The target is a response regulator receiver domain-containing protein from Bauldia litoralis.

Target sequence: MKRTAGGPLSGLSVLIVEDEFLIAVEAQRIIEEAGAASAWPVNSVDAARKHLANQSVDVVILDMRLGDGDSGGLMAELLACGTPFVIASGLAMTHSHAAVVVMKPYRDIDLVDAILATMASSRNS

Starting nanobody, numbered sequentially along the chain rather than by an antibody scheme: QVQLQESGGGLVQAGGSLRLSCAASGRTDSLEGMGWFRQAPGKEREFVAAVNLEYGGTYNADSVKGRFTISRDNAKNTVSLQMNSLKPEDTAVYYCAASLRFNLRASRYDYWGQGTQVTVSS

Co-folded model of the target and the binder:
């Protein structure tokens, strides 16, 4: 089992909002192998809200095609609170406002780079 | 220290149903996840289903989605897998597993049962 305390995501707590098992498990693997302190998968917006209400989260990976259909509402809440996030999308689209997007299916480096990009914007404020 | 005991495996005809149960005992109040994995001869152990014990959300492998349902009781000590519309390719040893941190990867599960055989015949 490889874990590095000094990996690029070292110390970060990451919430993965994704209802597809293969995508959720791969995202969890990538983030943990990159050194994150936690990578917590949830399968719905409601579960994401409960987690955010009870736990500190440094960054959220948000799938826009969740089964309960309220990803847009959660995105608005994250923006309002200033919580960094990455949009995971299966469609080749540009979200209109500075959102960091990673295209599914993504490579390990694509997800890690997207997380670092959204965190860098946060650190500069 | 958590101990897990599976039950409910057996031989069933294709199209049939089985219900597996997993009883957890010991220091179960710290568990965040419980789930089922399976291993067929010559294959790697594969994820079947898991439930988040904090929030109740579930994940199912695509190969069993719509056919298998994971559930828990209110005390978080027992997890069941209802397996419907069984196919010969579902034949495997089924393992209950539990994790301190909710995780979908087999390598991250801290406690494992002994396994129970499920055999689906044509």

Nothing here has been tested in an assay, and all structures and effects on binding are computed predictions.

Problem: The binder's Asn103, in CDR3, rests against the target's Gln28 and hydrogen-bonds to its Glu32. What does Asn103Ala do?

Solution: The swap is predicted to impair binding, so the starting design remains the reference, the best so far on which each swap is made. The variant has no reliable pose. A methyl group probably offers too little to these polar helix residues.

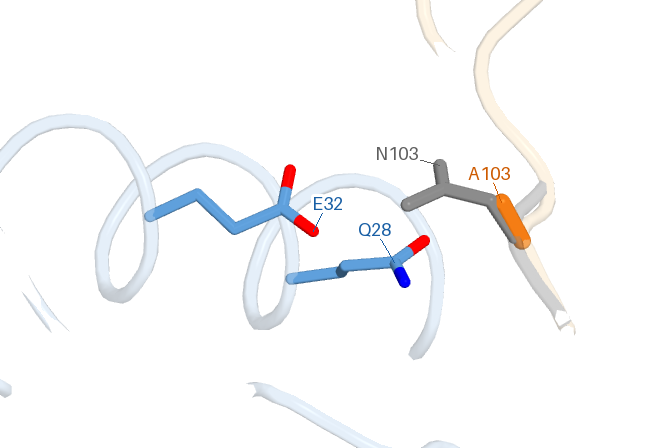
Asn103Ala beside target Gln28 and Glu32, with the old side chain gray, the new one orange and target residues blue. In every panel, a dashed line is a polar contact in that particular model; a bond that most other predictions lack is treated as absent in the text.

Problem: Binder Ser107, also in CDR3, has no lasting contact with the target. How does Ser107Arg fare?

Solution: It ranks about the same, and the reference stands. Arginine finds no stable partner either, which suggests that the position lies outside the interface.

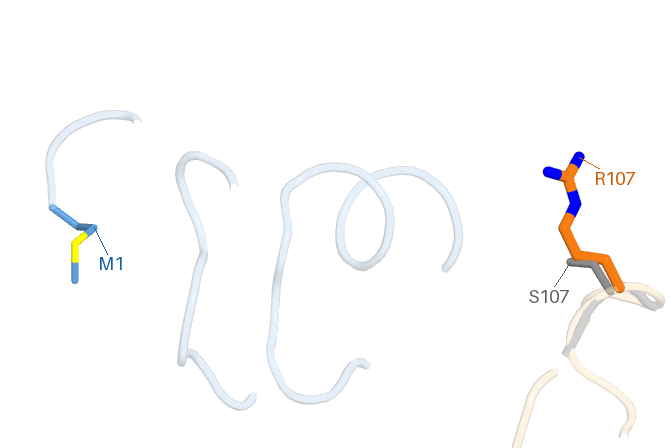
Ser107Arg, shown with target Met1.

Problem: The binder's own Glu32, in CDR1, lies against Trp40 on a target strand. What happens with Glu32Leu?

Solution: The modelled interface deteriorates sharply, and the swap is dropped. The nanobody can no longer be placed with confidence. Leucine might seem a natural partner for tryptophan, but the acidic group apparently matters more than a greasy surface.

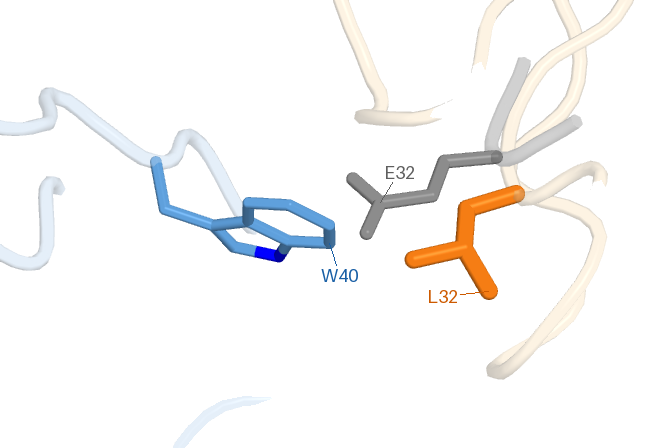
Binder Glu32Leu next to target Trp40.

Problem: Binder Asn103 meets the target's Gln28 and Glu32 with a small amide. How does the aromatic swap Asn103Tyr compare?

Solution: The score is essentially level, so asparagine stays. Tyrosine only grazes both residues, while binder Glu32 and Tyr55 lose their packing on target Trp40. The contacts do not explain why this is tolerated when alanine is not, though tyrosine does retain a polar group.

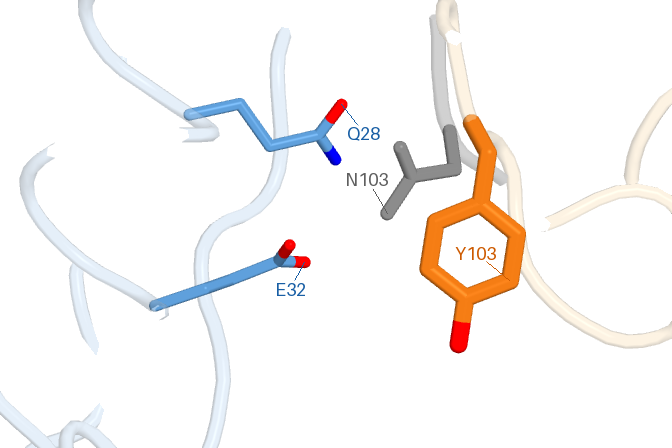
Asn103Tyr with target Gln28 and Glu32.

Problem: Valine is shorter than leucine and branches nearer the backbone. What does Glu32Val do where the binder's glutamate leans on target Trp40?

Solution: This variant is predicted to bind far more weakly and is set aside. Its pose is uncertain too. With differently shaped hydrophobic residues faring alike, loss of the carboxylate is the likelier cause.

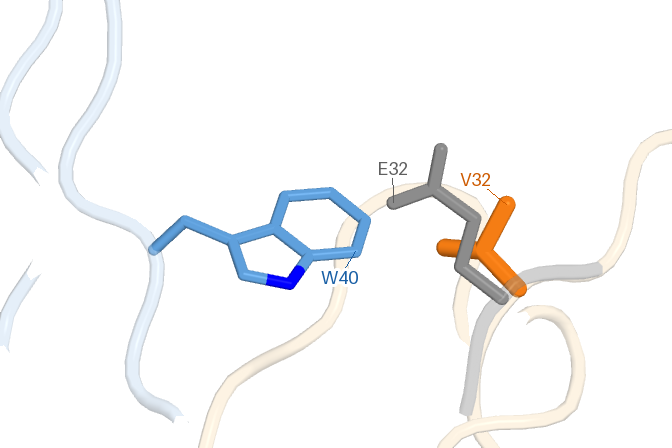
Binder Glu32Val beside target Trp40.

Problem: Binder Gly57, in CDR2, just brushes Asn43 in a target loop. What follows from Gly57Leu?

Solution: The design ranks much worse, and glycine is retained. No dependable pose emerges. Leucine may crowd the target, or CDR2 may need a backbone shape that glycine adopts more easily.

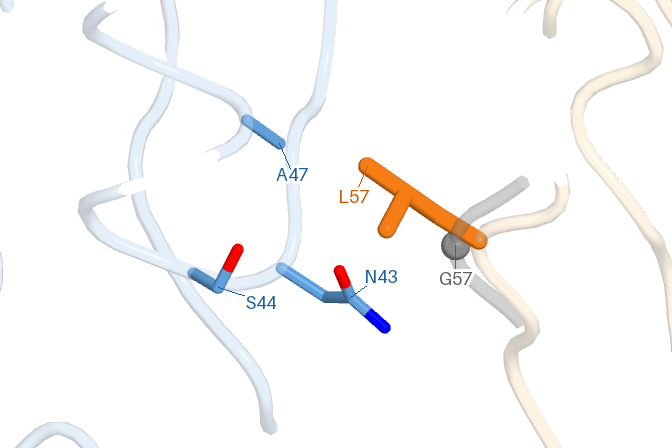
Gly57Leu laid onto the earlier design's pose, near target Asn43, Ser44 and Ala47.

Problem: Binder Arg105, in CDR3, lies along the target's Val25 and Arg29 and forms salt bridges with its Glu32 and Glu33. What is the effect of Arg105Asp?

Solution: The variant is far inferior by the score and is discarded. It has no convincing placement on the target. Reversing the charge presumably turns attraction to the helix's glutamates into repulsion, and also removes the long chain that covers Val25.

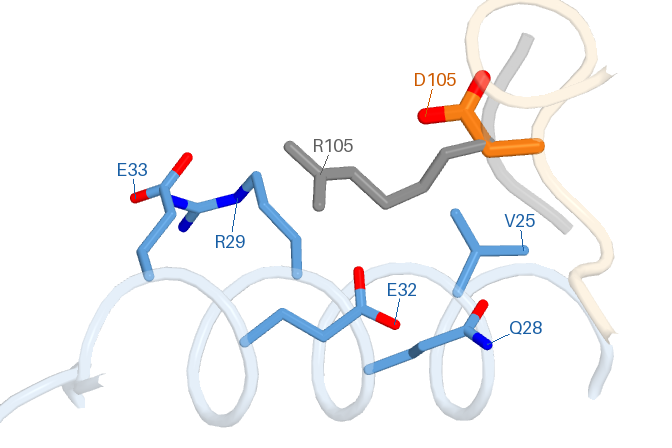
Arg105Asp facing target Val25, Gln28, Arg29, Glu32 and Glu33.

Problem: Binder Tyr55, in CDR2, nestles against the target's Trp40, Lys50 and His51. How does Tyr55Leu perform?

Solution: Binding is predicted to weaken, so tyrosine stays. The model cannot settle on a pose. A broad, flat ring probably spans these side chains better than a branched aliphatic group can.

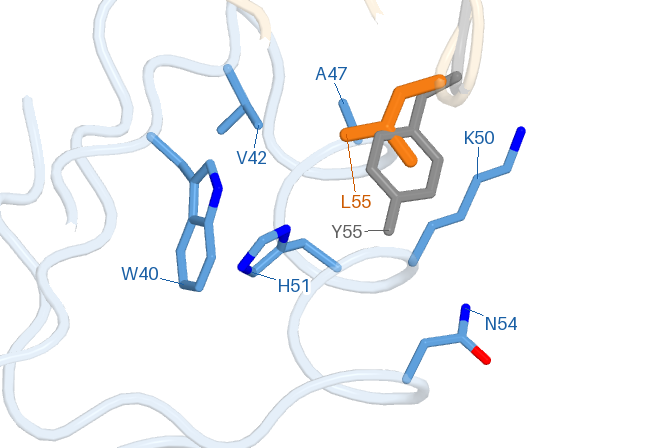
Tyr55Leu among target Trp40, Val42, Ala47, Lys50, His51 and Asn54.

Problem: Glu32Asp keeps the charge of the binder residue lying on target Trp40 but shortens it by a carbon. How does it rank?

Solution: It ranks better and becomes the reference. Yet aspartate hardly reaches Trp40, binder Tyr55 slips off that ring, and target Gln28 loses its backbone hydrogen bond with binder Phe102 and its packing with Asn103. These contacts do not account for the gain. Perhaps a shorter acid suits the binder's own loops.

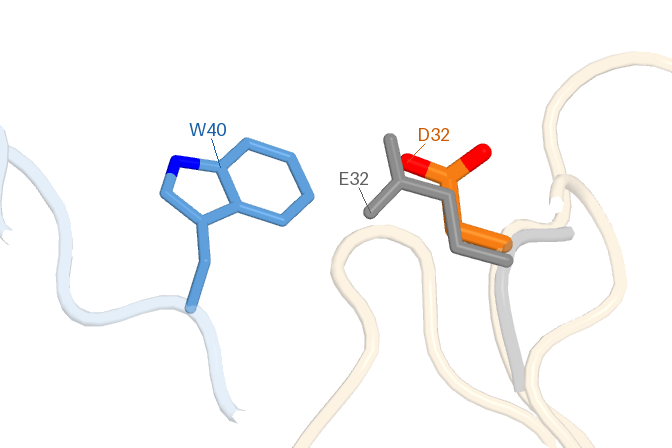
Binder Glu32Asp alongside target Trp40.

Problem: Binder Asn52, in CDR2, makes no persistent contact with the target. What comes of Asn52Asp, which changes charge with little change in shape?

Solution: The modelled interface improves greatly, and this design takes over as the reference. Asp52 packs against target Trp40 and hydrogen-bonds to it, presumably accepting from the indole NH. Binder Asp32, Glu54 and Tyr55 also gain packing on that ring. A carboxylate is a stronger acceptor than an amide, and anchoring the tryptophan may help the neighbouring residues settle around it.

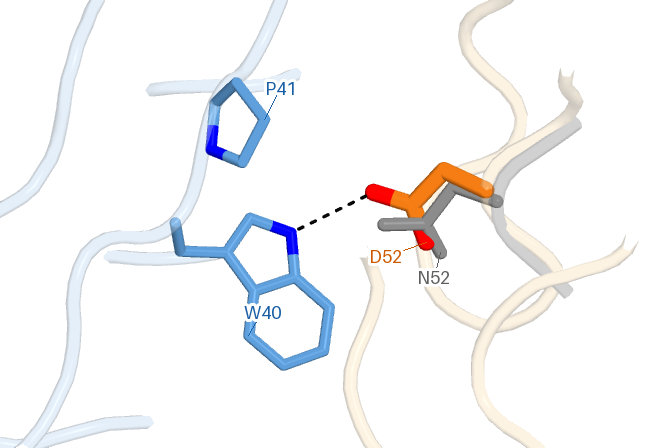
Asn52Asp with target Trp40 and Pro41.

Problem: Binder Arg108, in CDR3, forms a salt bridge with target Glu32. What does Arg108Leu bring?

Solution: It is predicted to impair binding severely and is not kept. Leucine scarcely meets the glutamate, and binder Asn103 loses its contacts with target Gln28 and Glu32, although Arg105 gains packing on Val25. The salt bridge likely helps hold this stretch of CDR3 against the helix.

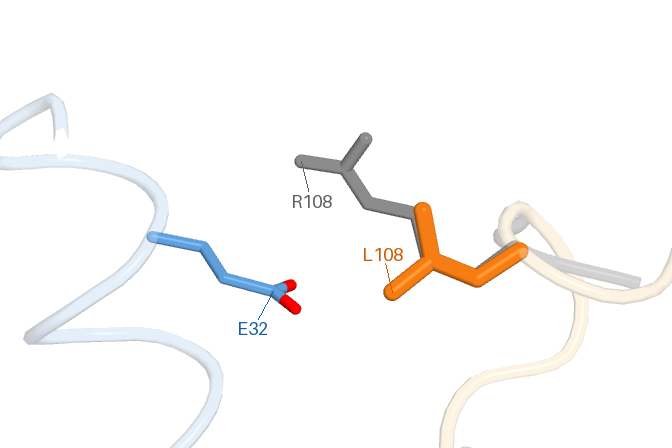
Arg108Leu opposite target Glu32.

Problem: In the reference, binder Asp32 now sits against target Trp40. What happens when Asp32Phe puts an aromatic ring there?

Solution: The result is inferior by the score, and aspartate remains. Phenylalanine still packs on Trp40, so touching the ring is evidently not enough. Binder Asp62 also ends up near the like-charged target Glu20, which may add to the cost of losing the acid at position 32.

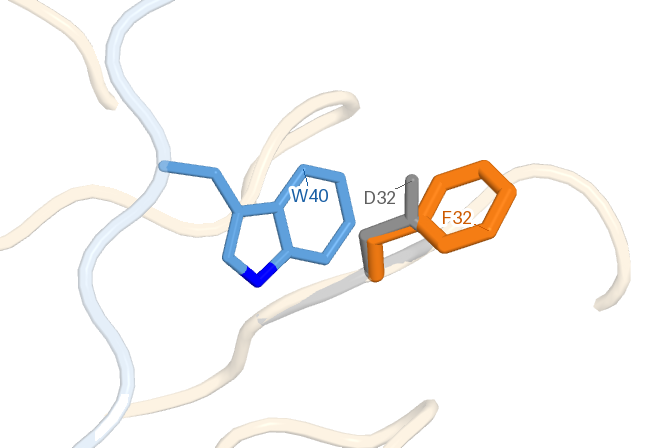
Asp32Phe against target Trp40.

Problem: Binder Ser107 still has no regular partner on the target. Does a negative charge, from Ser107Glu, make a difference?

Solution: Predicted binding is about unchanged, and serine is kept. Glutamate makes no steady contact either. Indifference to both charges fits a side chain that faces solvent.

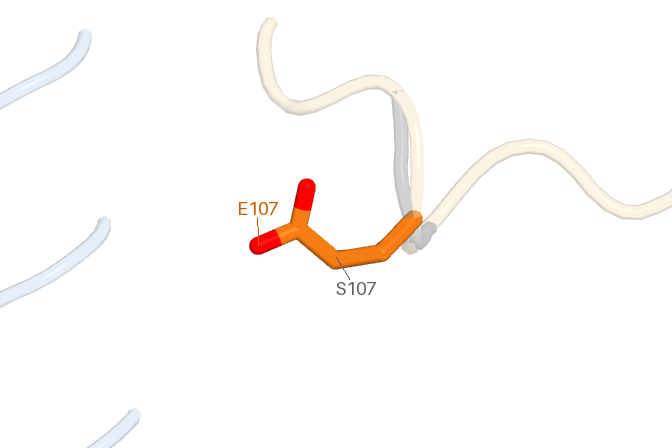
Ser107Glu, with no target residue close enough to draw.

Problem: Binder Asp32 contacts target Trp40, now with Asp52 on the same ring. How does Asp32Val fare in this setting?

Solution: It ranks worse, leaving the reference in place. Valine keeps the Trp40 contact, and binder Arg105 picks up packing on target Val25, so lost packing does not explain the drop. As with the other hydrophobic swaps here, the missing acid seems responsible.

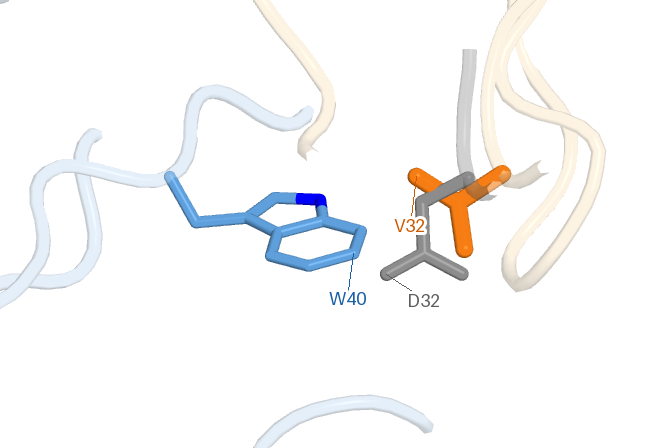
Asp32Val next to target Trp40.

Problem: Binder Phe102, in CDR3, covers the target's Trp40 and Pro41, while its backbone hydrogen-bonds to Gln28. What does Phe102Val change?

Solution: The variant is predicted to bind much more weakly and is rejected. Valine has the same partners and the same backbone bond, so their identity says little. Its small side chain probably covers far less of the tryptophan and proline than an aromatic ring does.

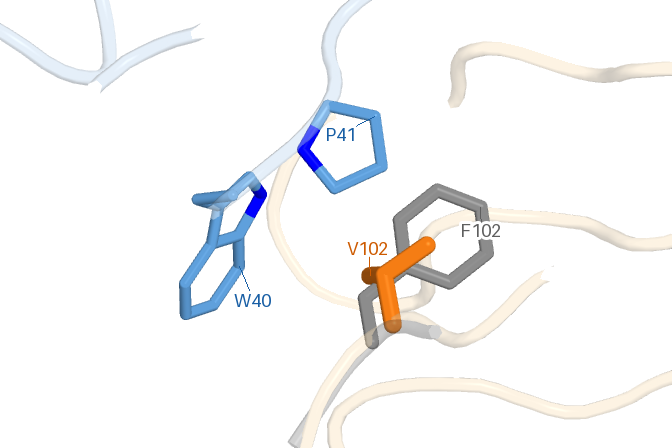
Phe102Val over target Trp40 and Pro41.

Problem: Phe102Tyr adds a hydroxyl to the binder ring that rests on target Trp40 and Pro41. What is the result?

Solution: The ranking hardly moves, so phenylalanine stays. Tyrosine preserves the packing and the backbone bond to target Gln28. Elsewhere, binder Tyr55 gains a hydrogen bond to target Gln55, and binder Tyr59 gains packing on Val42 but loses its bond to the Asn43 backbone. The ring appears to be what counts at position 102.

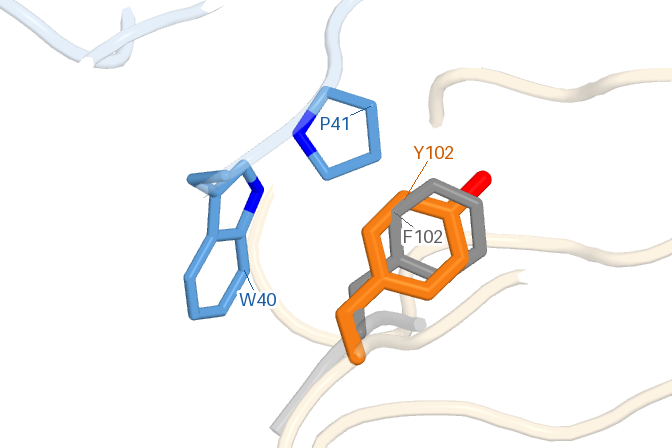
Phe102Tyr over target Trp40 and Pro41.

Problem: Binder Asn103 touches target Gln28 and donates a hydrogen bond to target Glu32. How does Asn103Thr compare?

Solution: The swap is predicted to improve binding and is adopted. Threonine gives up the bond to Glu32 and forms one with Gln28, against which binder Arg105 now packs as well. A compact hydroxyl-bearing residue may fit this spot well, offering a bond that alanine cannot make and bulky tyrosine seems poorly placed for.

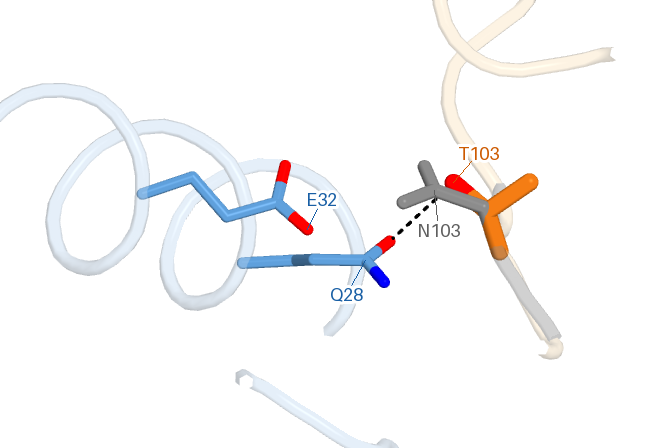
Asn103Thr beside target Gln28 and Glu32.

The best design overall carries Glu32Asp, Asn52Asp and Asn103Thr. It ranks far better than the starting nanobody, and its interface is modelled with confidence.

Final sequence: QVQLQESGGGLVQAGGSLRLSCAASGRTDSLDGMGWFRQAPGKEREFVAAVDLEYGGTYNADSVKGRFTISRDNAKNTVSLQMNSLKPEDTAVYYCAASLRFTLRASRYDYWGQGTQVTVSS

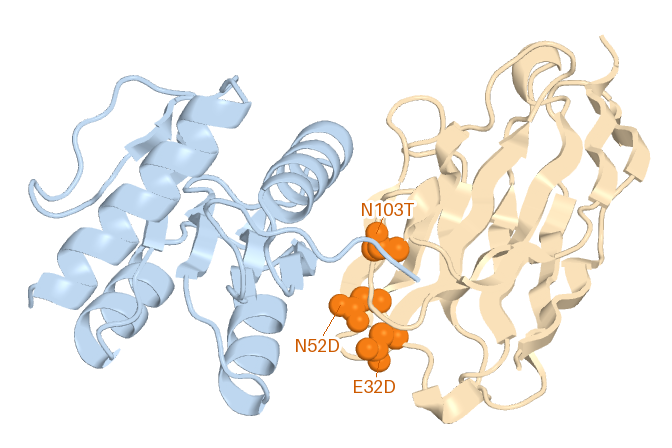
The whole final complex, with the target pale blue, the binder pale orange and the side chains that differ from the start as orange spheres.

The predictions favor a binder that surrounds target Trp40 with both acidic and aromatic residues. On the binder, that means aspartate at 52 to accept a hydrogen bond, an acid at 32, preferably aspartate, tyrosine at 55, and phenylalanine or tyrosine at 102. Along the target helix bearing Gln28, Glu32 and Glu33, they favor arginines at binder positions 105 and 108 for salt bridges, and threonine at 103 to bond with Gln28.

Binder Phe47, Tyr59 and Leu104 pack around target Phe21, while Thr58 and Tyr59 hydrogen-bond near target Asn43. None of these binder residues is varied, so their importance is inferred from the structure alone. Binder position 107 tolerates either charge with no predicted gain. The swaps that the predictions disfavor are hydrophobic residues at binder position 32, leucine in place of Gly57 or Arg108, aliphatic replacements for the rings at 55 and 102, alanine at 103, and an acid at 105 facing the target's glutamates.